The target is FtsH, a membrane-bound, ATP-dependent zinc metalloprotease of the Enterobacteriaceae, represented here by a portion of the protein. The binder is a nanobody, and residues are numbered sequentially along each chain rather than by an antibody scheme.

Target sequence: MASESNGRKVDYSTFLQEVNNDQVREARINGREINVTKKDSNRYTTYIPVQDPKLLDNLLTKNVKVVGEPPEEPLEHHHHHH

Starting nanobody: QVQLVESGGGLVQAGGSLRLSCAASGRTSDIEFIGWFRQAPGKEREIVGAIKWSSGTAYYADSVRGRVTISRDYAQNTVYLQMNSLKPEDTAVYYCAAFMWERDPLGRGPMLSFYWGQGTQVTVSS

Folding the sequences together gives this model.
């Protein structure tokens, strides 16, 4: 059957359910990606599939440690030099 | 784009109080949350609390609960962090950040973007 391992991917809806059940310790948010650490120290990655205006409310209400990843350099993309 | 400027840092005695400000400019209507973070020497940046831009509802990390208050002046695009009963362990650079939804430039879906201020130093002496 399925076995959990570090670095696995989990559906966003499952992530939200685990937040609601007080199972998540930390969420590191990098754009569309969330690197999750559970209170039992298991880790996984999930992806934001749609804009979720309640995401931060839910995390903060449940005292999840929210960490913004340092910006990947937001390169100014010059598609063409003038 | 959104630009954030923190102010109000300084030297304060233990037990004292300090109020920090975070002034936002640019495309402020798209902001979901303004968060306050701090980074002590040798430590990771940690959330202190956040305020939902539209409602003014504030959230606090357990480490500071009961000692800080976050409020906003929506008309001035400014968020405040009031810190009371300060301790030497509160010494850190304090940053504000705006959290807003943006489109992934590759079109893969929404992304949550963070725009950071440059920080303001708070030093709490015994």
């Amino acid at each position: 059957m399925a076995s959990e391992s570090n670095g696995r991917k989990v559906d966003y809806s499952t992530f939200l359910q685990e937040v609601n059940n007080d199972q998540v310790r930390e969420a590191r948010i990098n754009g569309r990606e969330i690197n999750v650490t559970k209170k039992d120290s298991n880790r996984y990655t999930t992806y934001i599939p749609v804009q979720d205006p309640k995401l931060l409310d839910n995390l903060l209400t449940k005292n999840v440690k929210v960490v913004g990843e340092p910006p990947e350099e937001p390169l100014e993309h010059h598609h063409h030099h003038h | 784009q959104v630009q954030l400027v923190e102010s109000g840092g300084g030297l304060v005695q233990a037990g004292g109080s300090l109020r920090l400000s975070c002034a936002a400019s640019g495309r402020t209507s798209d902001i979901e949350f303004i968060g306050w973070f701090r980074q002590a020497p040798g430590k990771e940046r940690e959330i202190v609390g956040a305020i939902k831009w539209s409602s003014g509802t504030a959230y606090y990390a357990d480490s500071v609960r009961g000692r800080v208050t976050i409020s906003r002046d929506y008309a001035q695009n400014t968020v405040y962090l009031q810190m009371n009963s300060l301790k030497p362990e509160d010494t850190a650079v304090y940053y504000c950040a705006a959290f807003m939804w943006e489109r992934d430039p590759l079109g893969r879906g929404p992304m949550l973007s963070f725009y950071w201020g440059q920080g303001t130093q708070v030093t709490v002496s015994s």

The site on the target includes a helix carrying Leu56, Asp57 and Leu60, a loop from Ile48 to Pro53, and a strand and turn from Arg28 to Arg32. The starting nanobody meets the helix mainly with CDR1 and CDR2, and the other two segments mainly with CDR3. All structures and effects described come from prediction, not measurement, and real binding may differ.

Each trial modifies the baseline, the best design so far. Substitutions always refer to the binder.

## Trial 1: F33Y

With F33Y, predicted binding holds. Phe33 in CDR1 lies against the target's Leu56, Asp57 and Leu60. Tyrosine keeps Leu56 and hydrogen-bonds to Asp57, but gives up Leu60. The polar gain may simply offset the lost packing, and the baseline stays.

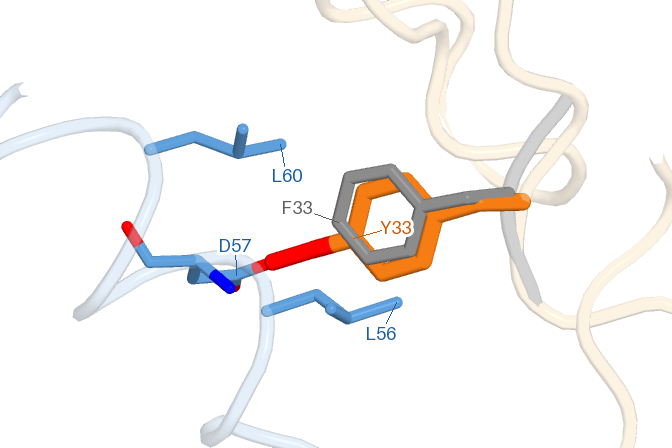
F33Y beside the target's Leu56, Asp57 and Leu60, with the old side chain gray, the new one orange and target residues blue. Here and below, any dashes link polar atoms that lie close in one sampled model; the discussion ignores those that don't recur across predictions.

## Trial 2: E32R/F33V/W101S

Against the baseline, E32R/F33V/W101S is computed to be strongly negative for binding. No reliable complex emerges, so the new contacts are unknown. The binder's Glu32 only grazed the target, but Phe33 covered the helix and Trp101 in CDR3 lay against the target's Ile48, Gln51 and Asp52. Shrinking both aromatics plausibly removes too much packing. The set is dropped.

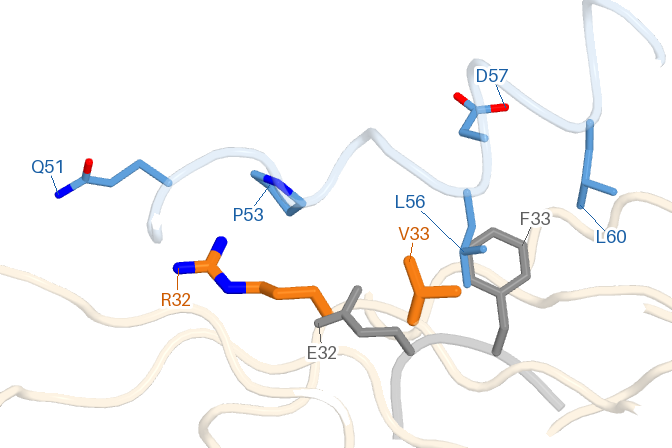
F33V and E32R with the target's Gln51, Pro53, Leu56, Asp57 and Leu60.

## Trial 3: F33I/D104G/F114Y

Under F33I/D104G/F114Y, predicted affinity goes down. Ile33 retains only Leu56 on the target helix, and Gly104 loses the aspartate's contact with the target's Arg32. In CDR3, Phe114 packed against the target's Ile29 and Gly68, whereas tyrosine leans on Glu69 and hydrogen-bonds to the backbone of Ile29 and Glu69. New hydrogen bonds need not repay lost packing, though no single substitution can be blamed. None is kept.

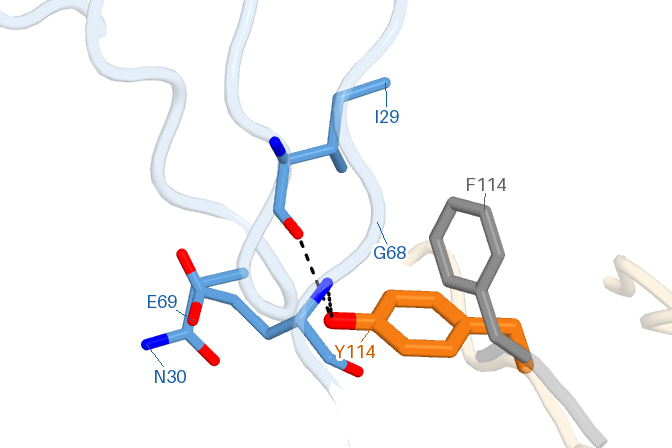
F114Y among the target's Ile29, Asn30, Gly68 and Glu69.

## Trial 4: F33L/W101V/F114Y

The F33L/W101V/F114Y binder is expected to bind far more weakly than the baseline. It has no dependable placement on the target and is set aside. As in trial 2, the collapse accompanies loss of Trp101, suggesting that a small side chain cannot replace its broad ring against the target loop. Both trials also alter position 33, however.

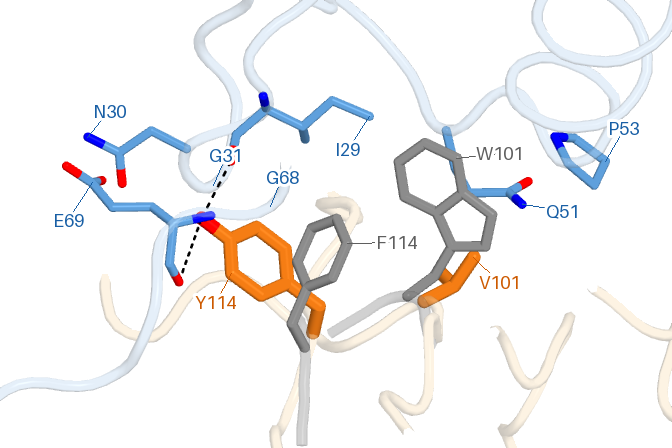
F114Y and W101V with the target's Ile29, Gly31, Gln51, Pro53, Gly68 and Glu69.

## Trial 5: F33D/Y59K/M111V

As for F33D/Y59K/M111V, the binder ends up with better predicted binding. Asp33 touches the target's Leu56 but sits near the like-charged Asp57. In CDR2, Lys59 trades tyrosine's hydrogen bond to Asp57 for packing against it and keeps Leu60. Val111 holds the target's Gly31 but releases Arg32.

The binder's Lys52 loses its salt bridge to Asp57, while its Glu32, Ile47 and Ala50 gain the target's Pro53, Leu60 and Leu56, respectively. Smaller side chains may let the helix settle closer, although the contacts do not clearly explain the gain. This becomes the baseline.

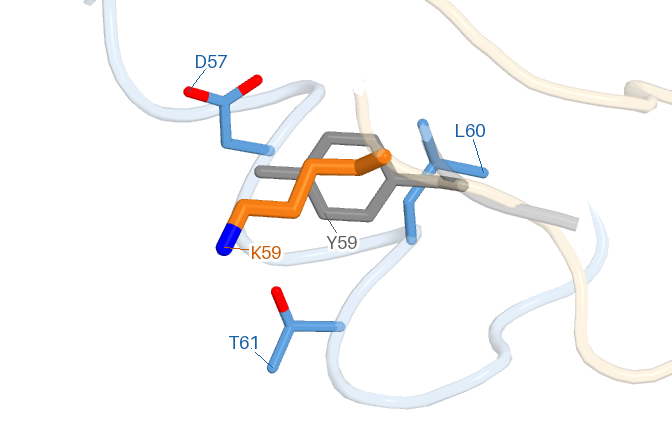
Y59K beside the target's Asp57, Leu60 and Thr61.

## Trial 6: M100Q/R103D/P110A

With M100Q/R103D/P110A, all in CDR3, predicted binding improves. Position 100 makes no lasting contact either way. Asp103 hydrogen-bonds to the target's Gln51, where arginine had no steady partner. Ala110 loses proline's contact with the target's Pro49, keeps Val50 and Gln51, and adds a backbone hydrogen bond to Ile48. Proline lacks an amide hydrogen, so replacing it may permit that bond. The binder's Trp101 also reaches the target's Leu55. All three substitutions are carried forward and share the credit.

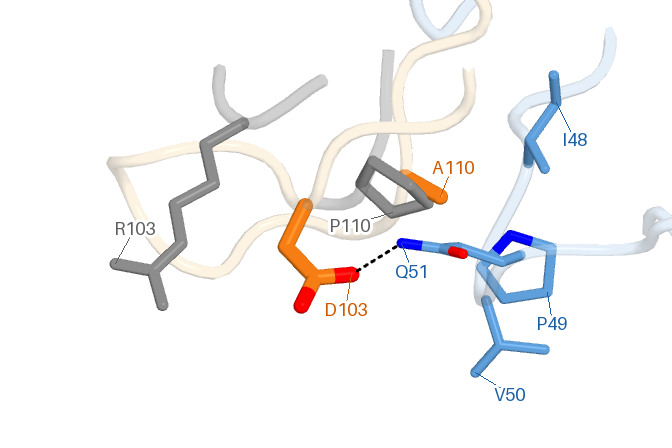
P110A and R103D along the target's Ile48, Pro49, Val50 and Gln51.

## Trial 7: A50W/R108Q/L112Y

Relative to the baseline, A50W/R108Q/L112Y is computed to be very unfavorable for binding. No trustworthy complex forms. Previously, Ala50 touched the target's Leu56, Arg108 lay against Arg32, and Leu112 packed on Ile29 while pairing its backbone with Gly31. Large rings at 50 and 112 may overcrowd close-fitting positions. The baseline stands.

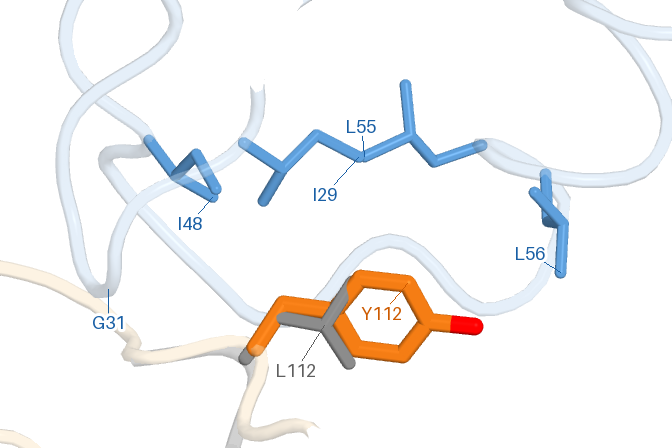
L112Y amid the target's Ile29, Gly31, Ile48, Leu55 and Leu56.

## Trial 8: S113K

Under S113K, predicted affinity holds steady. Although both its CDR3 neighbors touch the target, neither serine nor lysine here does so consistently. The added charge seems to have no partner, and it is not kept.

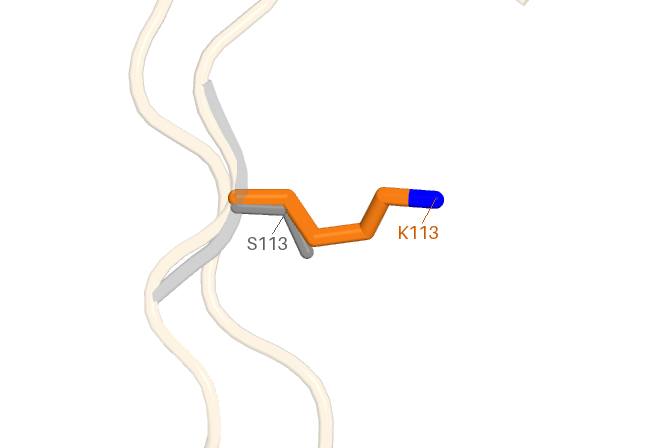
S113K, with no target residue near enough to draw.

## Trial 9: F99S/R108W/G109A

The F99S/R108W/G109A binder is expected to bind about as strongly as the baseline. Ser99 gives up phenylalanine's contact with the target's Leu56, and Trp108 and Ala109 only brush the target. Removing Arg108 sacrifices packing and a backbone hydrogen bond with the target's Arg32, but ends a close approach of positive charges, and the binder's Asp104 now forms a salt bridge there. Gains and losses may cancel, and the baseline is unchanged.

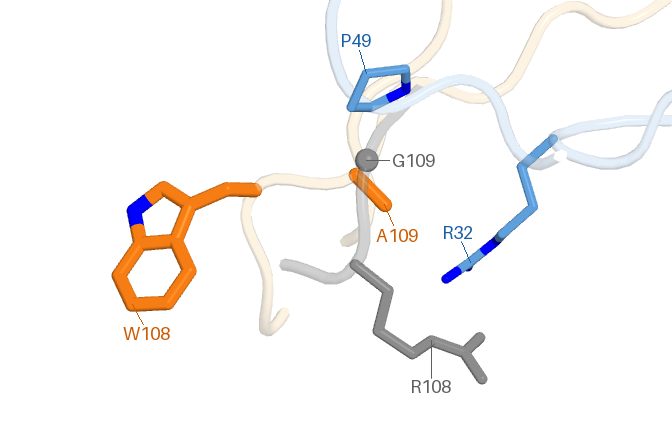
R108W and G109A near the target's Arg32 and Pro49, with the old binder overlaid on the new pose.

## Trial 10: K59A/G109N/A110M

As for K59A/G109N/A110M, the binder ends up with much worse predicted binding. Ala59 keeps the target's Leu60 but loses Asp57, and Asn109, like glycine, makes only glancing contact. Met110 loses the backbone bond to the target's Ile48 and the packing on Val50 and Gln51. The binder's Ile47 and Ala50 also leave Leu56. Methionine may be too bulky to sit against the loop, though its effect is not isolated. The set is discarded.

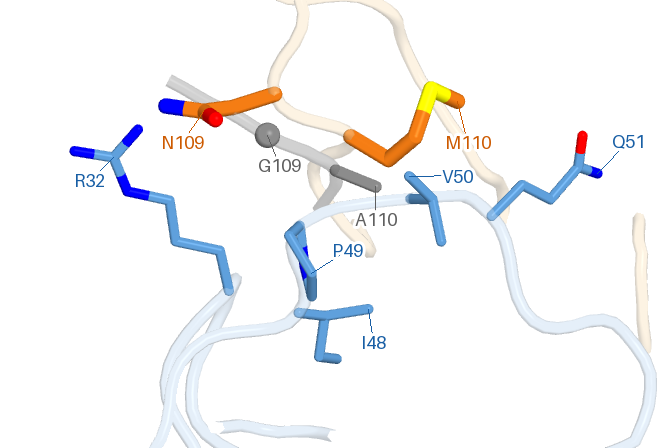
A110M and G109N with the target's Arg32 and Ile48 through Gln51.

## Trial 11: K59L

With K59L, predicted binding is essentially unchanged. Leucine rests on the target's Asp57 and Leu60 just as lysine does, suggesting that a positive charge is unnecessary even beside an aspartate. Lys59 stays.

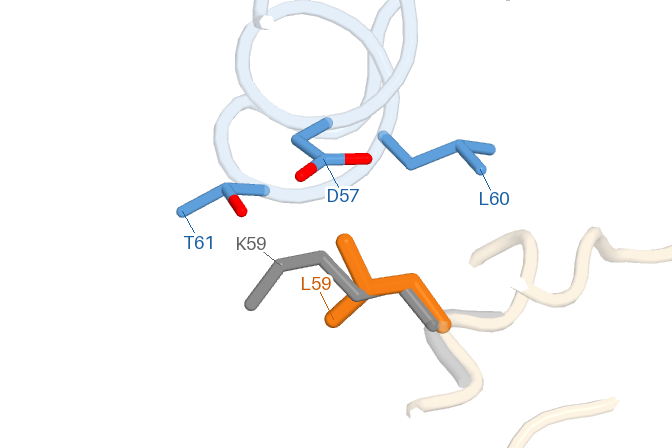
K59L beside the target's Asp57, Leu60 and Thr61.

## Trial 12: F99M

Compared with the baseline, F99M is computed to be positive for binding. Both side chains pack against the target's Leu56, and the nearby binder residue Trp101 now also reaches Pro53. Flexible methionine may fit the leucine better than a rigid ring and let the tryptophan settle. The gain belongs to this single substitution, which joins the baseline.

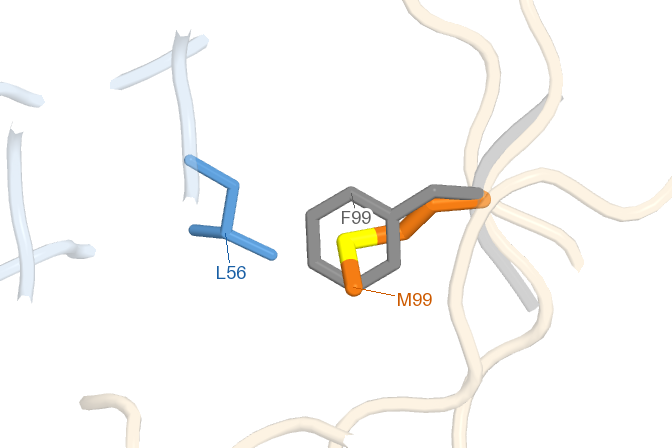
F99M against the target's Leu56.

## Trial 13: K59S

Under K59S, modelled affinity stays level. Serine hydrogen-bonds to the target's Asp57 and still touches Leu60, while the binder's Arg65 gains a bond to the Leu60 backbone. A small polar residue apparently serves as well as lysine, which is retained.

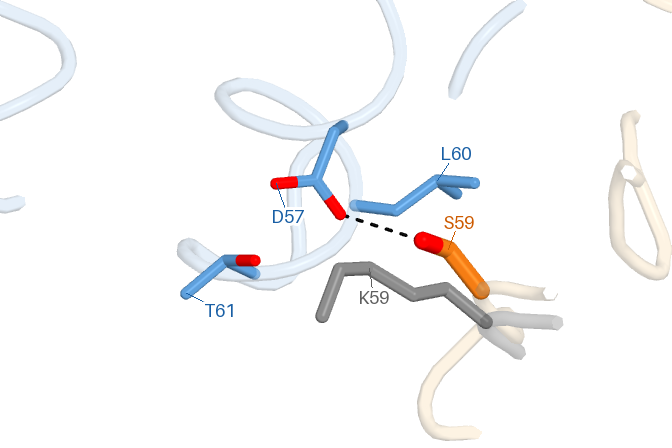
K59S beside the target's Asp57, Leu60 and Thr61.

## Trial 14: R108G

The R108G binder is expected to bind about as well as the baseline. Glycine removes both the packing and the like-charge pairing with the target's Arg32, which instead forms a salt bridge with the binder's Asp104 and touches Val111. The exchange appears even and is not adopted.

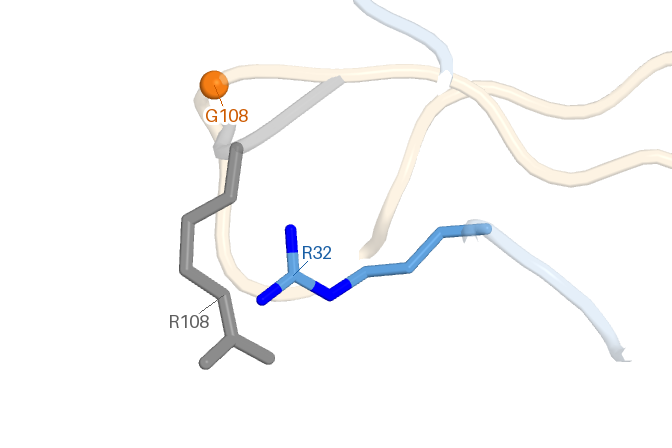
R108G near the target's Arg32.

## Trial 15: R108A

As for R108A, predicted binding ends up much as before. Alanine has no stable contact with the target's Arg32, and the binder's Trp101 slips off Pro53. Arg108 remains, but it looks dispensable, which points suspicion in trial 7 toward the two aromatics.

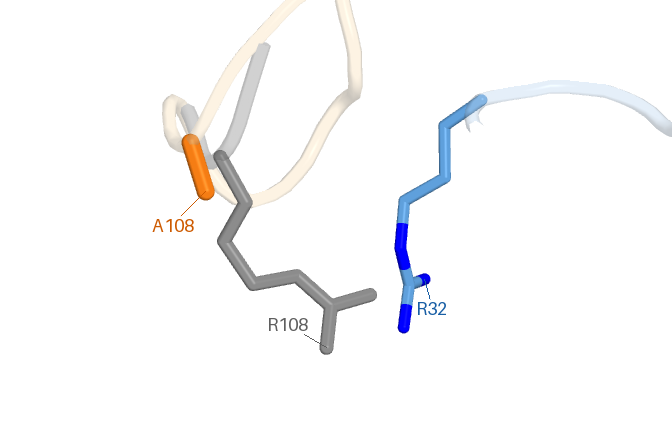
R108A near the target's Arg32.

## Trial 16: D104H

With D104H, predicted binding holds. Aspartate only skims the target's Arg32 in this baseline, whereas histidine packs against it and forms a hydrogen bond. The binder's Trp101 loses the target's Pro53, perhaps offsetting this. Asp104 stays.

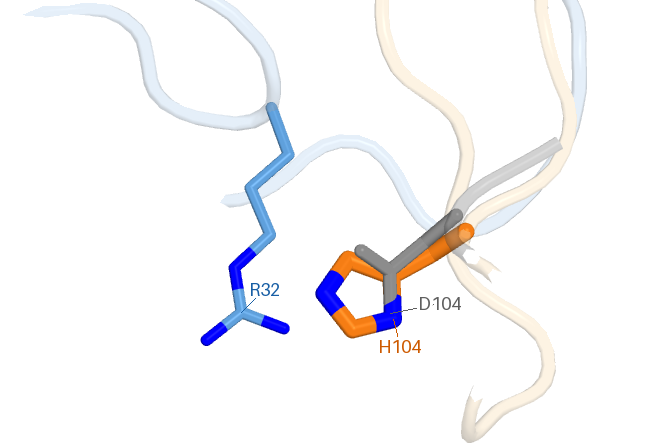
D104H next to the target's Arg32.

## Trial 17: G109N

Against the baseline, G109N is computed to be neutral for binding. Where glycine hardly touched, asparagine packs on the target's Arg32 and hydrogen-bonds to it and to the Ile48 backbone. However, the binder's Trp101 loses Pro53 and Leu55, and Phe114 loses Gly68. The substitution is not kept, but its harmlessness here suggests that K59A or A110M drove the loss in trial 10.

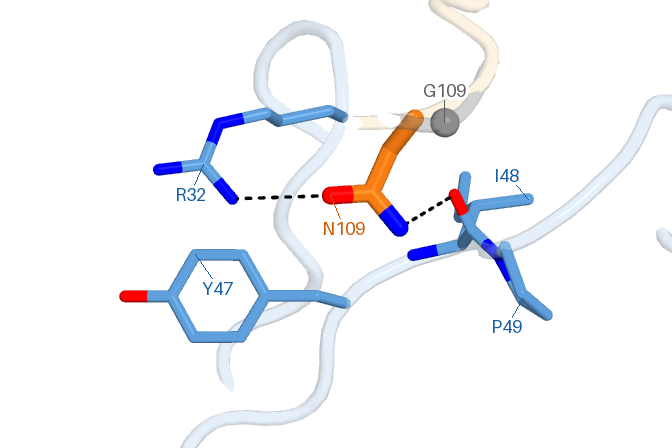
G109N among the target's Arg32, Tyr47, Ile48 and Pro49.

## What the target wants from a binder

The best design is the baseline from trial 12, carrying F33D/Y59K/F99M/M100Q/R103D/P110A/M111V. It has a confidently modelled interface and is predicted to bind far better than the start.

Final nanobody: QVQLVESGGGLVQAGGSLRLSCAASGRTSDIEDIGWFRQAPGKEREIVGAIKWSSGTAKYADSVRGRVTISRDYAQNTVYLQMNSLKPEDTAVYYCAAMQWEDDPLGRGAVLSFYWGQGTQVTVSS

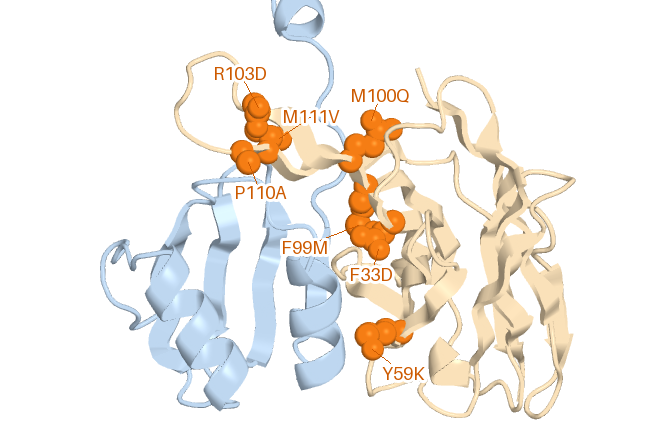
The whole final complex, with the target pale blue, the binder pale orange and side chains that differ from the start as orange spheres.

The predictions favor close packing around the target's Leu56 and Leu60, supplied by the binder's Ile47, Ala50 and a flexible Met99. Binder position 33 need not be aromatic, and position 59 accepts lysine, leucine or serine, each touching the target's Asp57 and Leu60.

Along the target's Ile48 to Leu55 stretch, they favor a broad Trp101, a hydrogen-bond acceptor such as Asp103 facing Gln51, and a small Ala110 whose backbone can pair with Ile48. The binder's hydrophobic Leu112 and Phe114 cover the target's Ile29. Most of these preferences are inferred from grouped substitutions.

The framework contributes too, though it was never varied. The binder's Glu44 and Glu46 form salt bridges with the target's Arg28 and Lys65, its Arg45 and Ile47 pair backbones with Gly68 and Val66, and its Trp116 lies against Gly68, Glu69 and Pro71.

The predictions argue against shrinking Trp101 or adding bulk at binder positions 50, 110 and 112. They offer little reward for a charge at 113, or for reworking contacts with the target's Arg32 from positions 104, 108 and 109.